The target is an SDR family NAD(P)-dependent oxidoreductase.

Target sequence: MFGIRHALPVMIERGGGAIINTMTSEVWLGEDVRVGYQTAKSGLIGLSRHTATRGGRHGVRCNLVAPGFTLTGSAVLNTTKEYRAQMLSEVRSTRLGAPEDTAALIAFLMSDDGAWINGQTILIDGGANLH

Starting minibinder sequence: MSDDELNAVYFRLRAGDLDEDNFVINEDRLDNPERLELYEAIVKGVLRRLRGRIRSITVRLSDGELEMEIEA

Structure prediction before any mutation:
């Protein structure tokens, strides 16, 4: 059980709740670093699923969110327009992501509006990766 | 040895105590300031959206990845 299980018994005792894990990388999905990436990320996917399985009948949900390339202030300042155009060409959207996009999903999943979503890994990347 | 445990940020807010403007992730131990900036922005956005709607929220880093928990 990887690192985050300490909260689960407490949350169950307190009547439930929601856990969100993230999964990000400096190396984008689609780079061929898949051995190291798959090993690290498969562990977190498995941990999130296991947490959902143990907690679900006790009112604790656990989901994993994987953001794609996301524009921060630093990303705008530290990348070229050509780089951002390349990234934009890789998404199925009219724009690159912003932190607010991921924040909205996470808040939804953690709220009562997300109550029927458990054990899922959700890519929020403008459709850059389809699975 | 675990840099993740040394870099873990624990932050618990009760309803009514939320102050997203003061949320900061300790950057002394991290090699990726762009990822930290992303995580801070995401957390601030989540806190703004959940203000008044949750009992508490805990925010951590684990193996350099963001983890958030709320209690019903």
């Amino acid at each position: 059980m990887f690192g985050i299980r300490h909260a689960l018994p407490v949350m169950i005792e307190r009547g439930g709740g929601a856990i969100i894990n993230t999964m990000t990388s400096e190396v984008w999905l689609g780079e061929d670093v898949r051995v190291g990436y798959q090993t690290a990320k498969s562990g977190l996917i498995g941990l999130s699923r296991h947490t959902a399985t143990r907690g679900g009948r006790h009112g604790v949900r656990c989901n994993l969110v994987a953001p794609g390339f996301t524009l921060t202030g630093s990303a705008v300042l530290n990348t070229t327009k050509e780089y951002r155009a390349q990234m934009l060409s890789e998404v199925r959207s009219t724009r690159l992501g912003a932190p607010e996009d991921t924040a909205a999903l996470i808040a939804f999943l953690m709220s009562d509006d997300g109550a029927w979503i458990n054990g899922q890994t959700i890519l929020i990347d403008g459709g850059a990766n389809l699975h | 040895m675990s840099d993740d445990e040394l870099n873990a940020v624990y932050f618990r807010l009760r309803a009514g105590d939320l102050d997203e403007d003061n949320f900061v992730i300790n950057e002394d131990r991290l090699d990726n300031p762009e990822r930290l900036e992303l995580y801070e922005a995401i957390v601030k956005g989540v806190l703004r959206r959940l203000r008044g709607r949750i009992r508490s929220i805990t925010v951590r880093l684990s193996d350099g990845e963001l983890e958030m928990e709320i209690e019903a």

All structures here are computed, so every effect on binding is a prediction rather than a measurement.

## Trial 1

Problem: The starting design is the first reference for comparison. What do the binder edits R60N and M68V do?

Solution: The modelled interaction gets weaker. V68 keeps the backbone hydrogen bond to target I20 and still touches M110, but loses I106, suggesting that valine is too short. Binder position 60 has no steady contact either way. Edits carry forward only when they improve on the reference, so these are dropped.

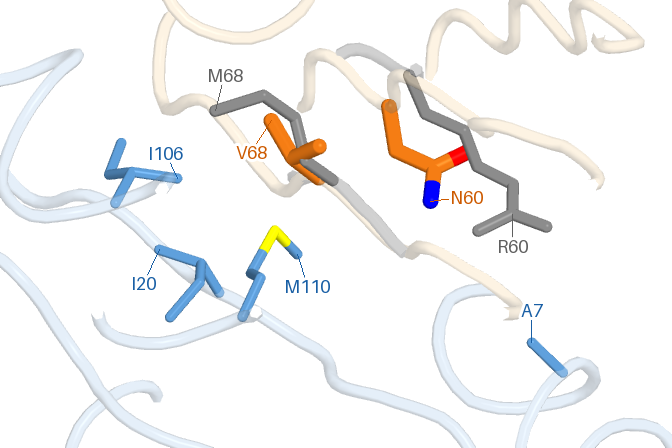
M68V and R60N, with old side chains gray, new ones orange, and target A7, I20, I106 and M110 blue. These views use one predicted model apiece and draw its polar contacts as dashes; the text goes by what most predictions agree on, which may be fewer bonds.

## Trial 2

Problem: What follows from E34D and G45E in the binder's helix?

Solution: Predicted binding is about unchanged. D34 hydrogen-bonds to target N78, and E45 rests against target E100 and A103. The added contacts bring no clear benefit, and the reference stays.

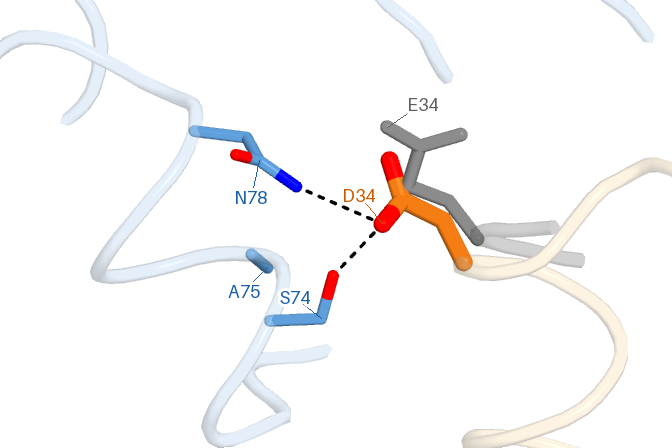
E34D beside target S74, A75 and N78.

## Trial 3

Problem: How do two loop prolines, D63P and A72P, affect binding?

Solution: They are predicted to improve it, and both enter the reference. P72 settles against target G17, which alanine only grazed, while P63 just brushes target K41. Binder E65 also gains contact with target L44. Proline may steady both ends of the binding strand, though neither edit can be credited alone.

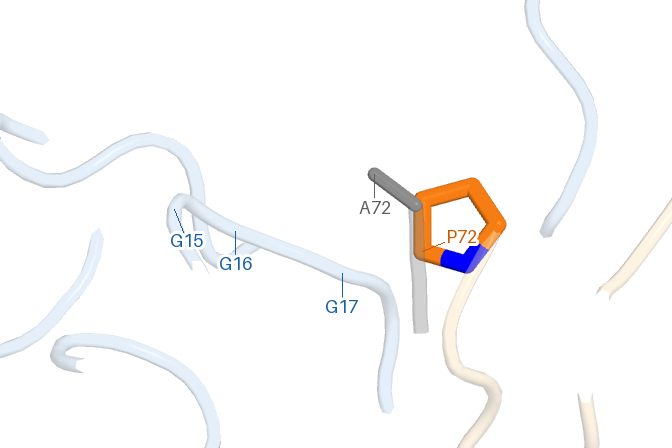
A72P beside target G15, G16 and G17.

## Trial 4

Problem: What happens with R35F in the helix and V59L in the second strand?

Solution: The modelled interaction gets much weaker. Phenylalanine lies against target S25 and W28, whereas arginine met T24, and binder E37, L66 and P72 each lose a contact. Position 59 has no steady target contact, so any effect there is probably indirect.

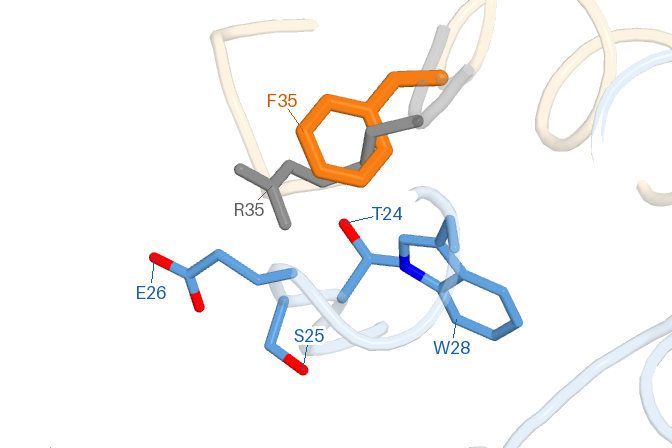
R35F among target T24, S25, E26 and W28.

## Trial 5

Problem: How does R35L fare together with R60Y?

Solution: The pair is predicted to impair binding. Leucine keeps little of arginine's contact with target T24, although Y60 gains one with target G3. A long, positive side chain may suit position 35 better, given the polar and acidic target loop nearby.

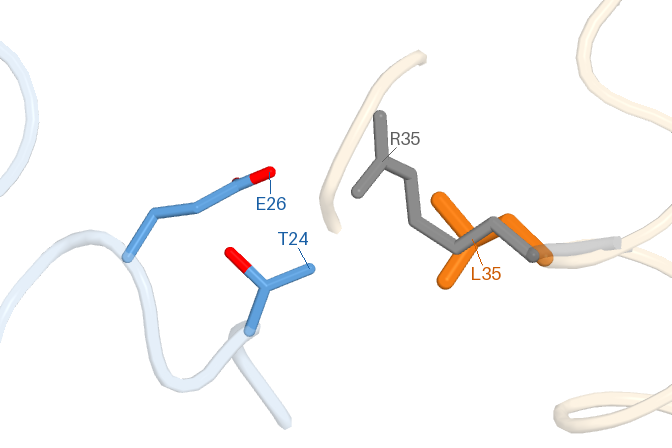
R35L near target T24 and E26.

## Trial 6

Problem: What is the effect of L6N in a loop and E65I in the third strand?

Solution: The modelled interaction gets stronger, making this the reference. I65 gives up glutamate's salt bridge to target K41 but stays against L44, plausibly a better partner for a hydrophobic side chain. N6 makes no steady contact, and its share is unknown. Elsewhere, binder M1 reaches target L44 and binder R35 forms a salt bridge with target E31.

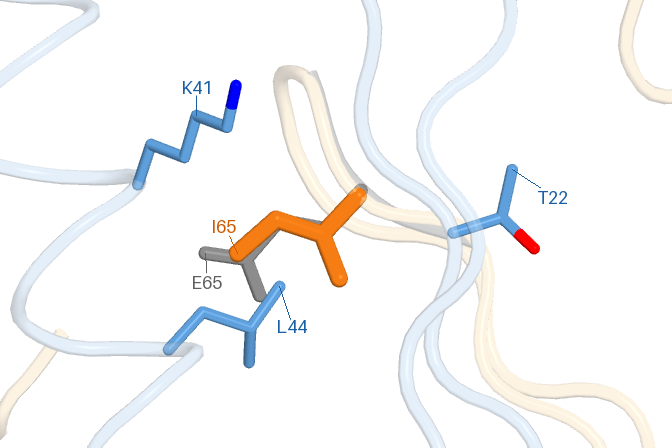
E65I with target T22, K41 and L44.

## Trial 7

Problem: What do two valines in the third strand, M68V and I70V, do?

Solution: They are predicted to impair binding. The backbone hydrogen bonds to target I20 and A18 survive, but position 68 trades target I106 for M110, and binder E69 loses its salt bridge to target R14. The smaller side chains probably fill this hydrophobic surface less well.

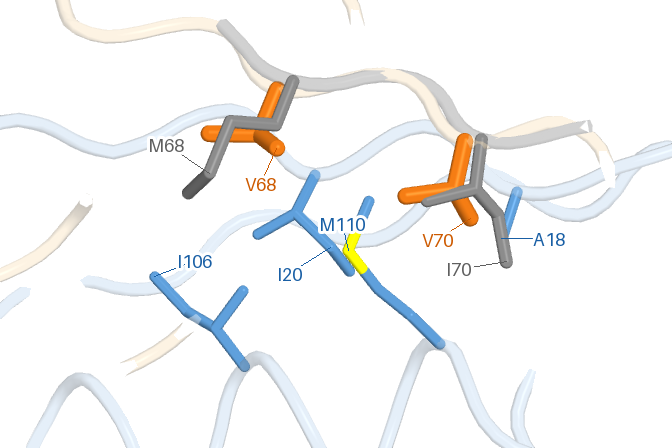
I70V and M68V with target A18, I20, I106 and M110.

## Trial 8

Problem: How does the binder respond to M1N and I70S?

Solution: Its modelled interaction gets far weaker, and it shifts on the target. N1 leaves target L44, while S70 loses both the backbone bond to target A18 and the packing against A18 and M110. Each edit replaces a hydrophobic contact residue with a polar one, which may loosen the binder's hold.

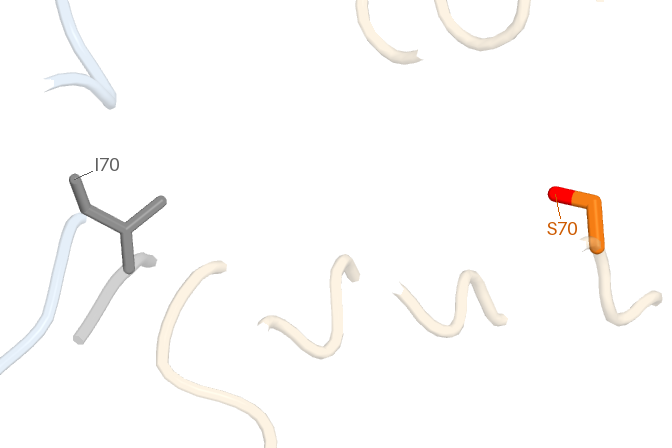
I70S, with the old binder overlaid on the new pose.

## Trial 9

Problem: What comes of combining E34D with E69A?

Solution: The modelled interaction holds about steady, so the reference stays. A69 loses target I19 and the salt bridge to R14, but keeps M11 and picks up I4. D34 adds a hydrogen bond to target S74. Gains and losses may cancel.

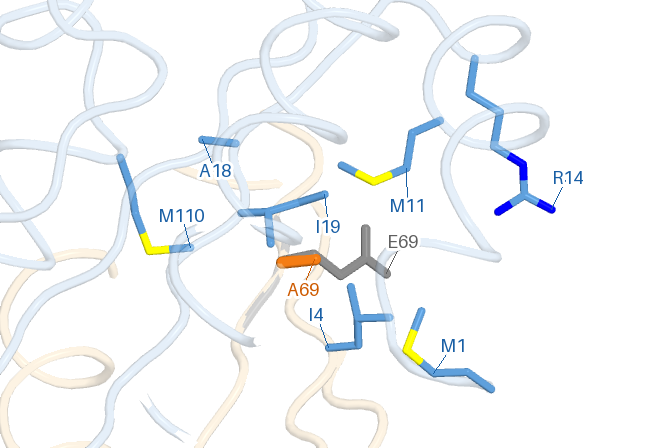
E69A among target I4, M11, R14 and I19.

## Trial 10

Problem: Do L30F in a loop and R60N in the second strand change binding?

Solution: They are predicted to impair it. Position 30 has no steady target contact before or after, and N60 only skims target G3, where arginine sat closely. With contacts both gained and lost elsewhere, the cause is unclear.

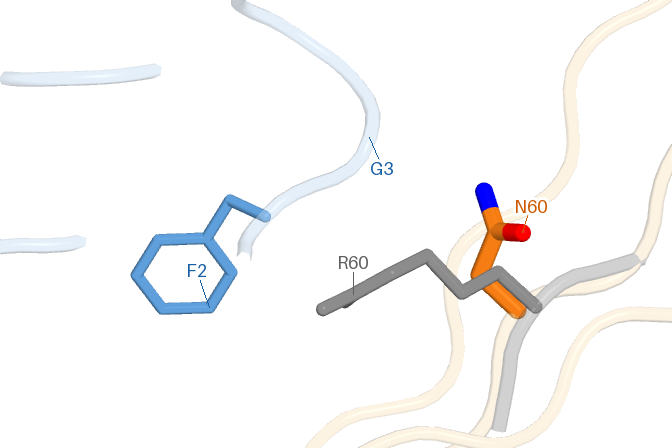
R60N near target F2 and G3.

## Trial 11

Problem: What happens when the helix takes L38K and L50I?

Solution: The modelled interaction gets much weaker, and the binder moves. L38 nestled against target T70, T72 and P99; lysine keeps only T70 and adds P67. I50 retains target A107 but loses M110. A charge at a packed site and a differently branched side chain could each unseat the helix.

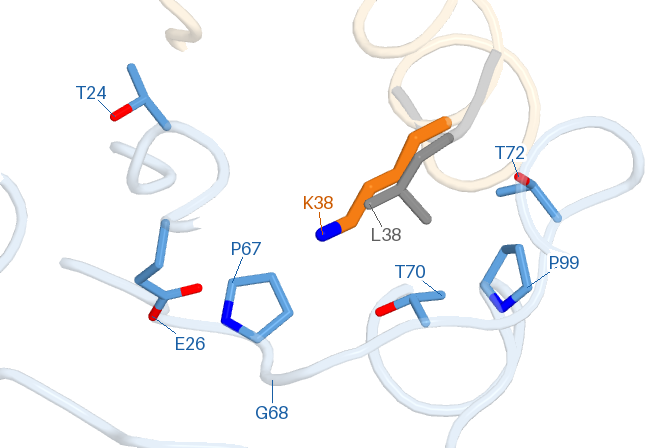
L38K with target P67, T70, T72 and P99.

## Trial 12

Problem: How do I65V and the reversion P72A compare with the reference?

Solution: Together they are predicted to impair binding. V65 still meets target L44, though with a smaller side chain, and A72 lets go of target G17. This fits a useful role for the terminal proline without isolating it.

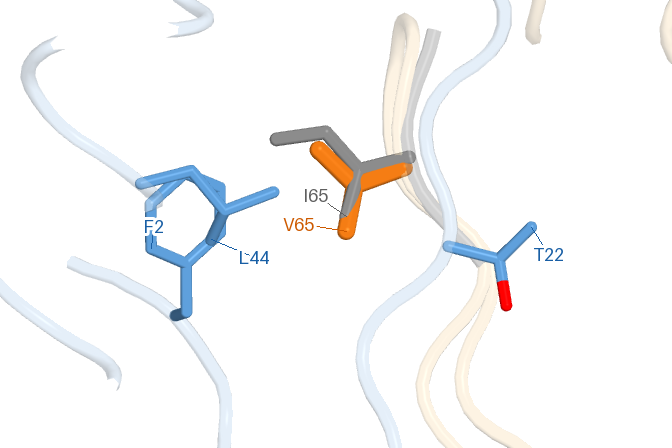
I65V with target F2, T22 and L44.

## Trial 13

Problem: What do the helix edits V46M and R48K do?

Solution: The modelled interaction gets weaker. Lysine retains the positive charge but not arginine's salt bridge to target E100, so reach and geometry may matter. The longer M46 keeps target I106 while exchanging A103 for A107.

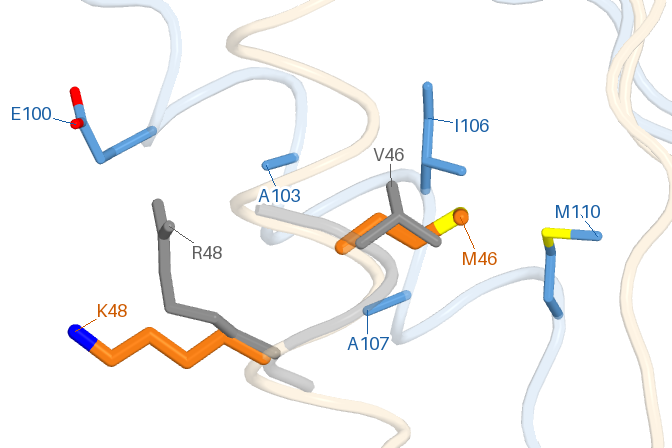
V46M and R48K with target E100, A103, I106 and A107.

## Trial 14

Problem: What results from Y10Q and the charge reversal E37K?

Solution: Predicted binding stays about level, and neither edit is kept. K37 gives up glutamate's hydrogen bonds to target S74 and its contact with T72. Binder E34 gains a hydrogen bond to target S74, perhaps compensating. Position 10 has no steady contact in either design.

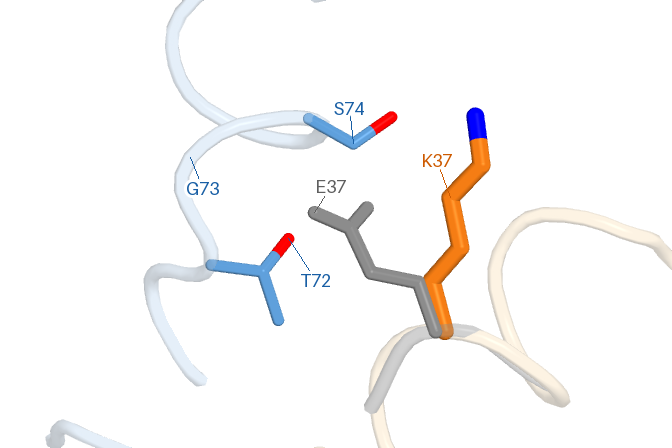
E37K beside target T72, G73 and S74.

## Trial 15

Problem: How does the design fare with R35V and L61A?

Solution: These edits are predicted to impair binding severely. V35 loses both target T24 and the salt bridge to E31, and new hydrogen bonds from binder G64, L66 and E67 do not rescue the design. Position 61 lacks steady target contacts, but shortening it might disturb the binder's fold.

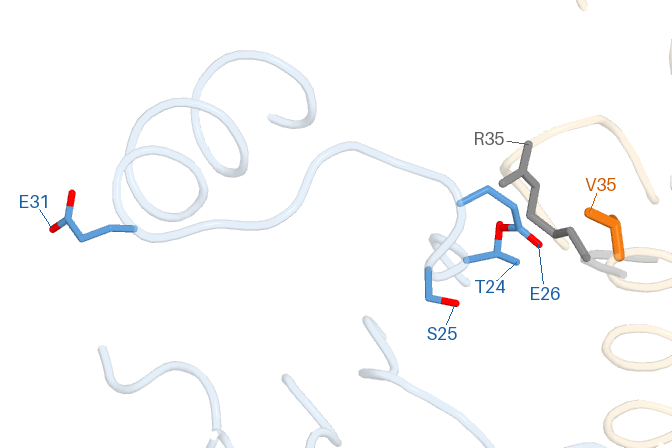
R35V with target T24, S25, E26 and E31.

## Trial 16

Problem: What is the effect of the strand edits Y10G and I70Y?

Solution: The modelled interaction gets weaker. Y70 preserves the contacts with target A18 and M110, yet neighbouring binder E69 and P72 lose their links to target R14 and G17. The ring may fit less neatly than isoleucine, or glycine may loosen the first strand.

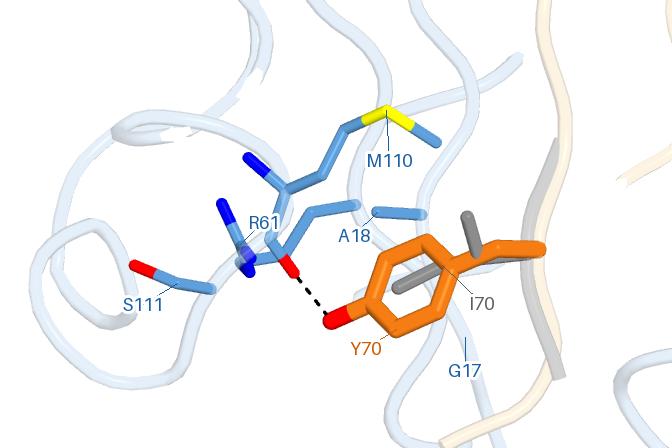
I70Y with target G17, A18 and M110.

## Trial 17

Problem: What follows from E5Y in a loop and G45N in the helix?

Solution: The combination is predicted to impair binding. Y5 loses glutamate's contact with target F2, while N45 gains packing against target E100 and A103. Since G45E was tolerated in trial 2, E5Y is a plausible but unproven cause.

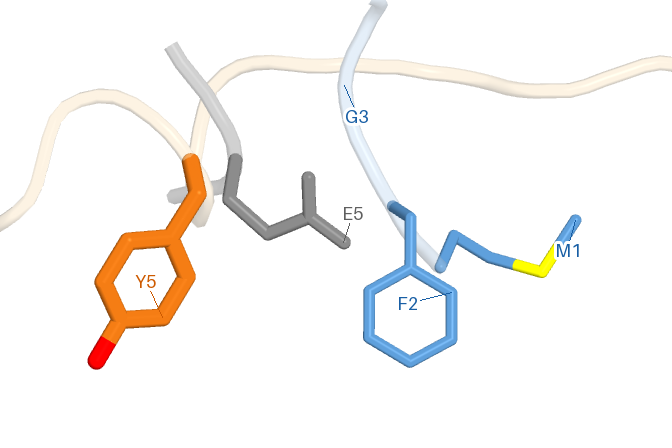
E5Y near target M1, F2 and G3.

## Trial 18

Problem: How do Y39N and R60S affect the interface?

Solution: The modelled interaction gets weaker. N39 still hydrogen-bonds to target T24 but lacks the ring's packing against it, and S60 no longer reaches target G3. Binder G64 gains hydrogen bonds to target T24, apparently too little to offset the losses.

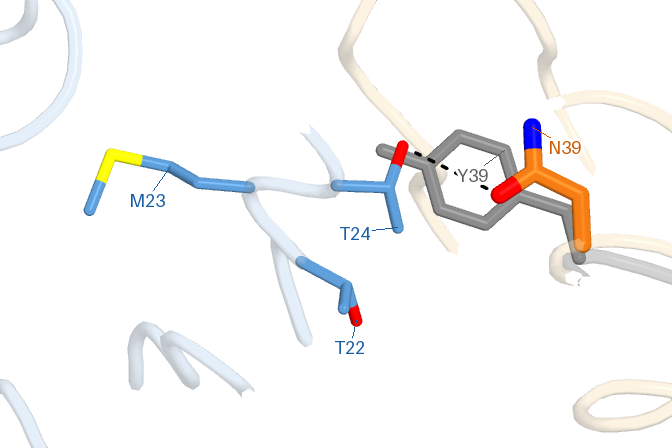
Y39N beside target T22, M23 and T24.

## Trial 19

Problem: What happens with R48H and I65Y?

Solution: The pair is predicted to impair binding. Y65 keeps target L44 and adds a hydrogen bond to N21, but H48 loses the salt bridge to target E100. Binder R35 and E69 lose their salt bridges too, and these losses may outweigh the gain.

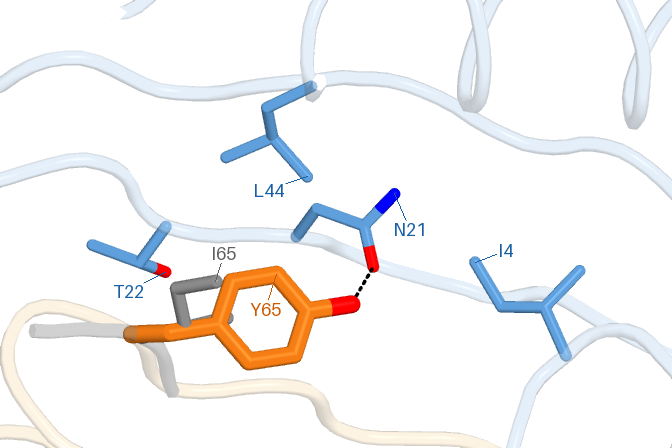
I65Y with target I4, N21, T22 and L44.

## What the predictions favor

The best design is the reference from trial 6. It carries L6N, D63P, E65I and A72P, and its modelled interaction is much stronger than the starting design's.

Final sequence: MSDDENNAVYFRLRAGDLDEDNFVINEDRLDNPERLELYEAIVKGVLRRLRGRIRSITVRLSPGILEMEIEP

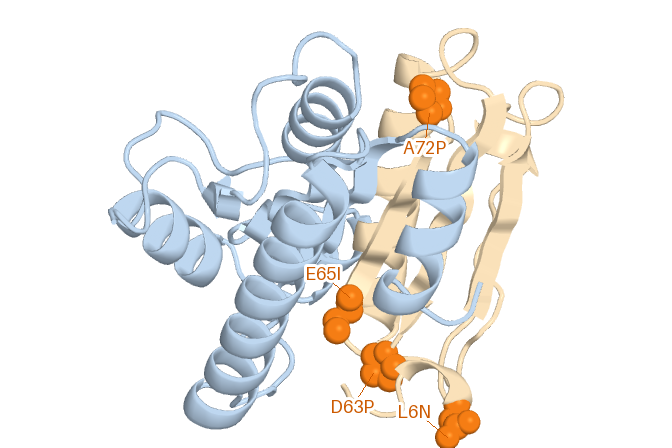
The final complex, with the target pale blue, the binder pale orange, and side chains changed from the start as orange spheres.

The predictions favor a binder strand whose L66, M68 and I70 pair through their backbones with target T22, I20 and A18. Methionine at 68 and isoleucine at 70 appear to fit target I106 and M110. Isoleucine at 65, facing target L44, and prolines at 63 and 72 are also favored, though none was tested alone.

On the binder's helix, hydrophobic L38, I42, V46 and L50 cover the target surface from P99 to M110. The models favor tyrosine at 39 against target T24, and arginines at 35 and 48 facing target E31 and E100. Binder positions 34, 37 and 69 look more tolerant.

The predictions argue against hydrophobic replacements for binder R35, a charge at 38, shortening 68 or 70, and replacing R60. Extra contacts alone do not reliably strengthen the modelled interaction.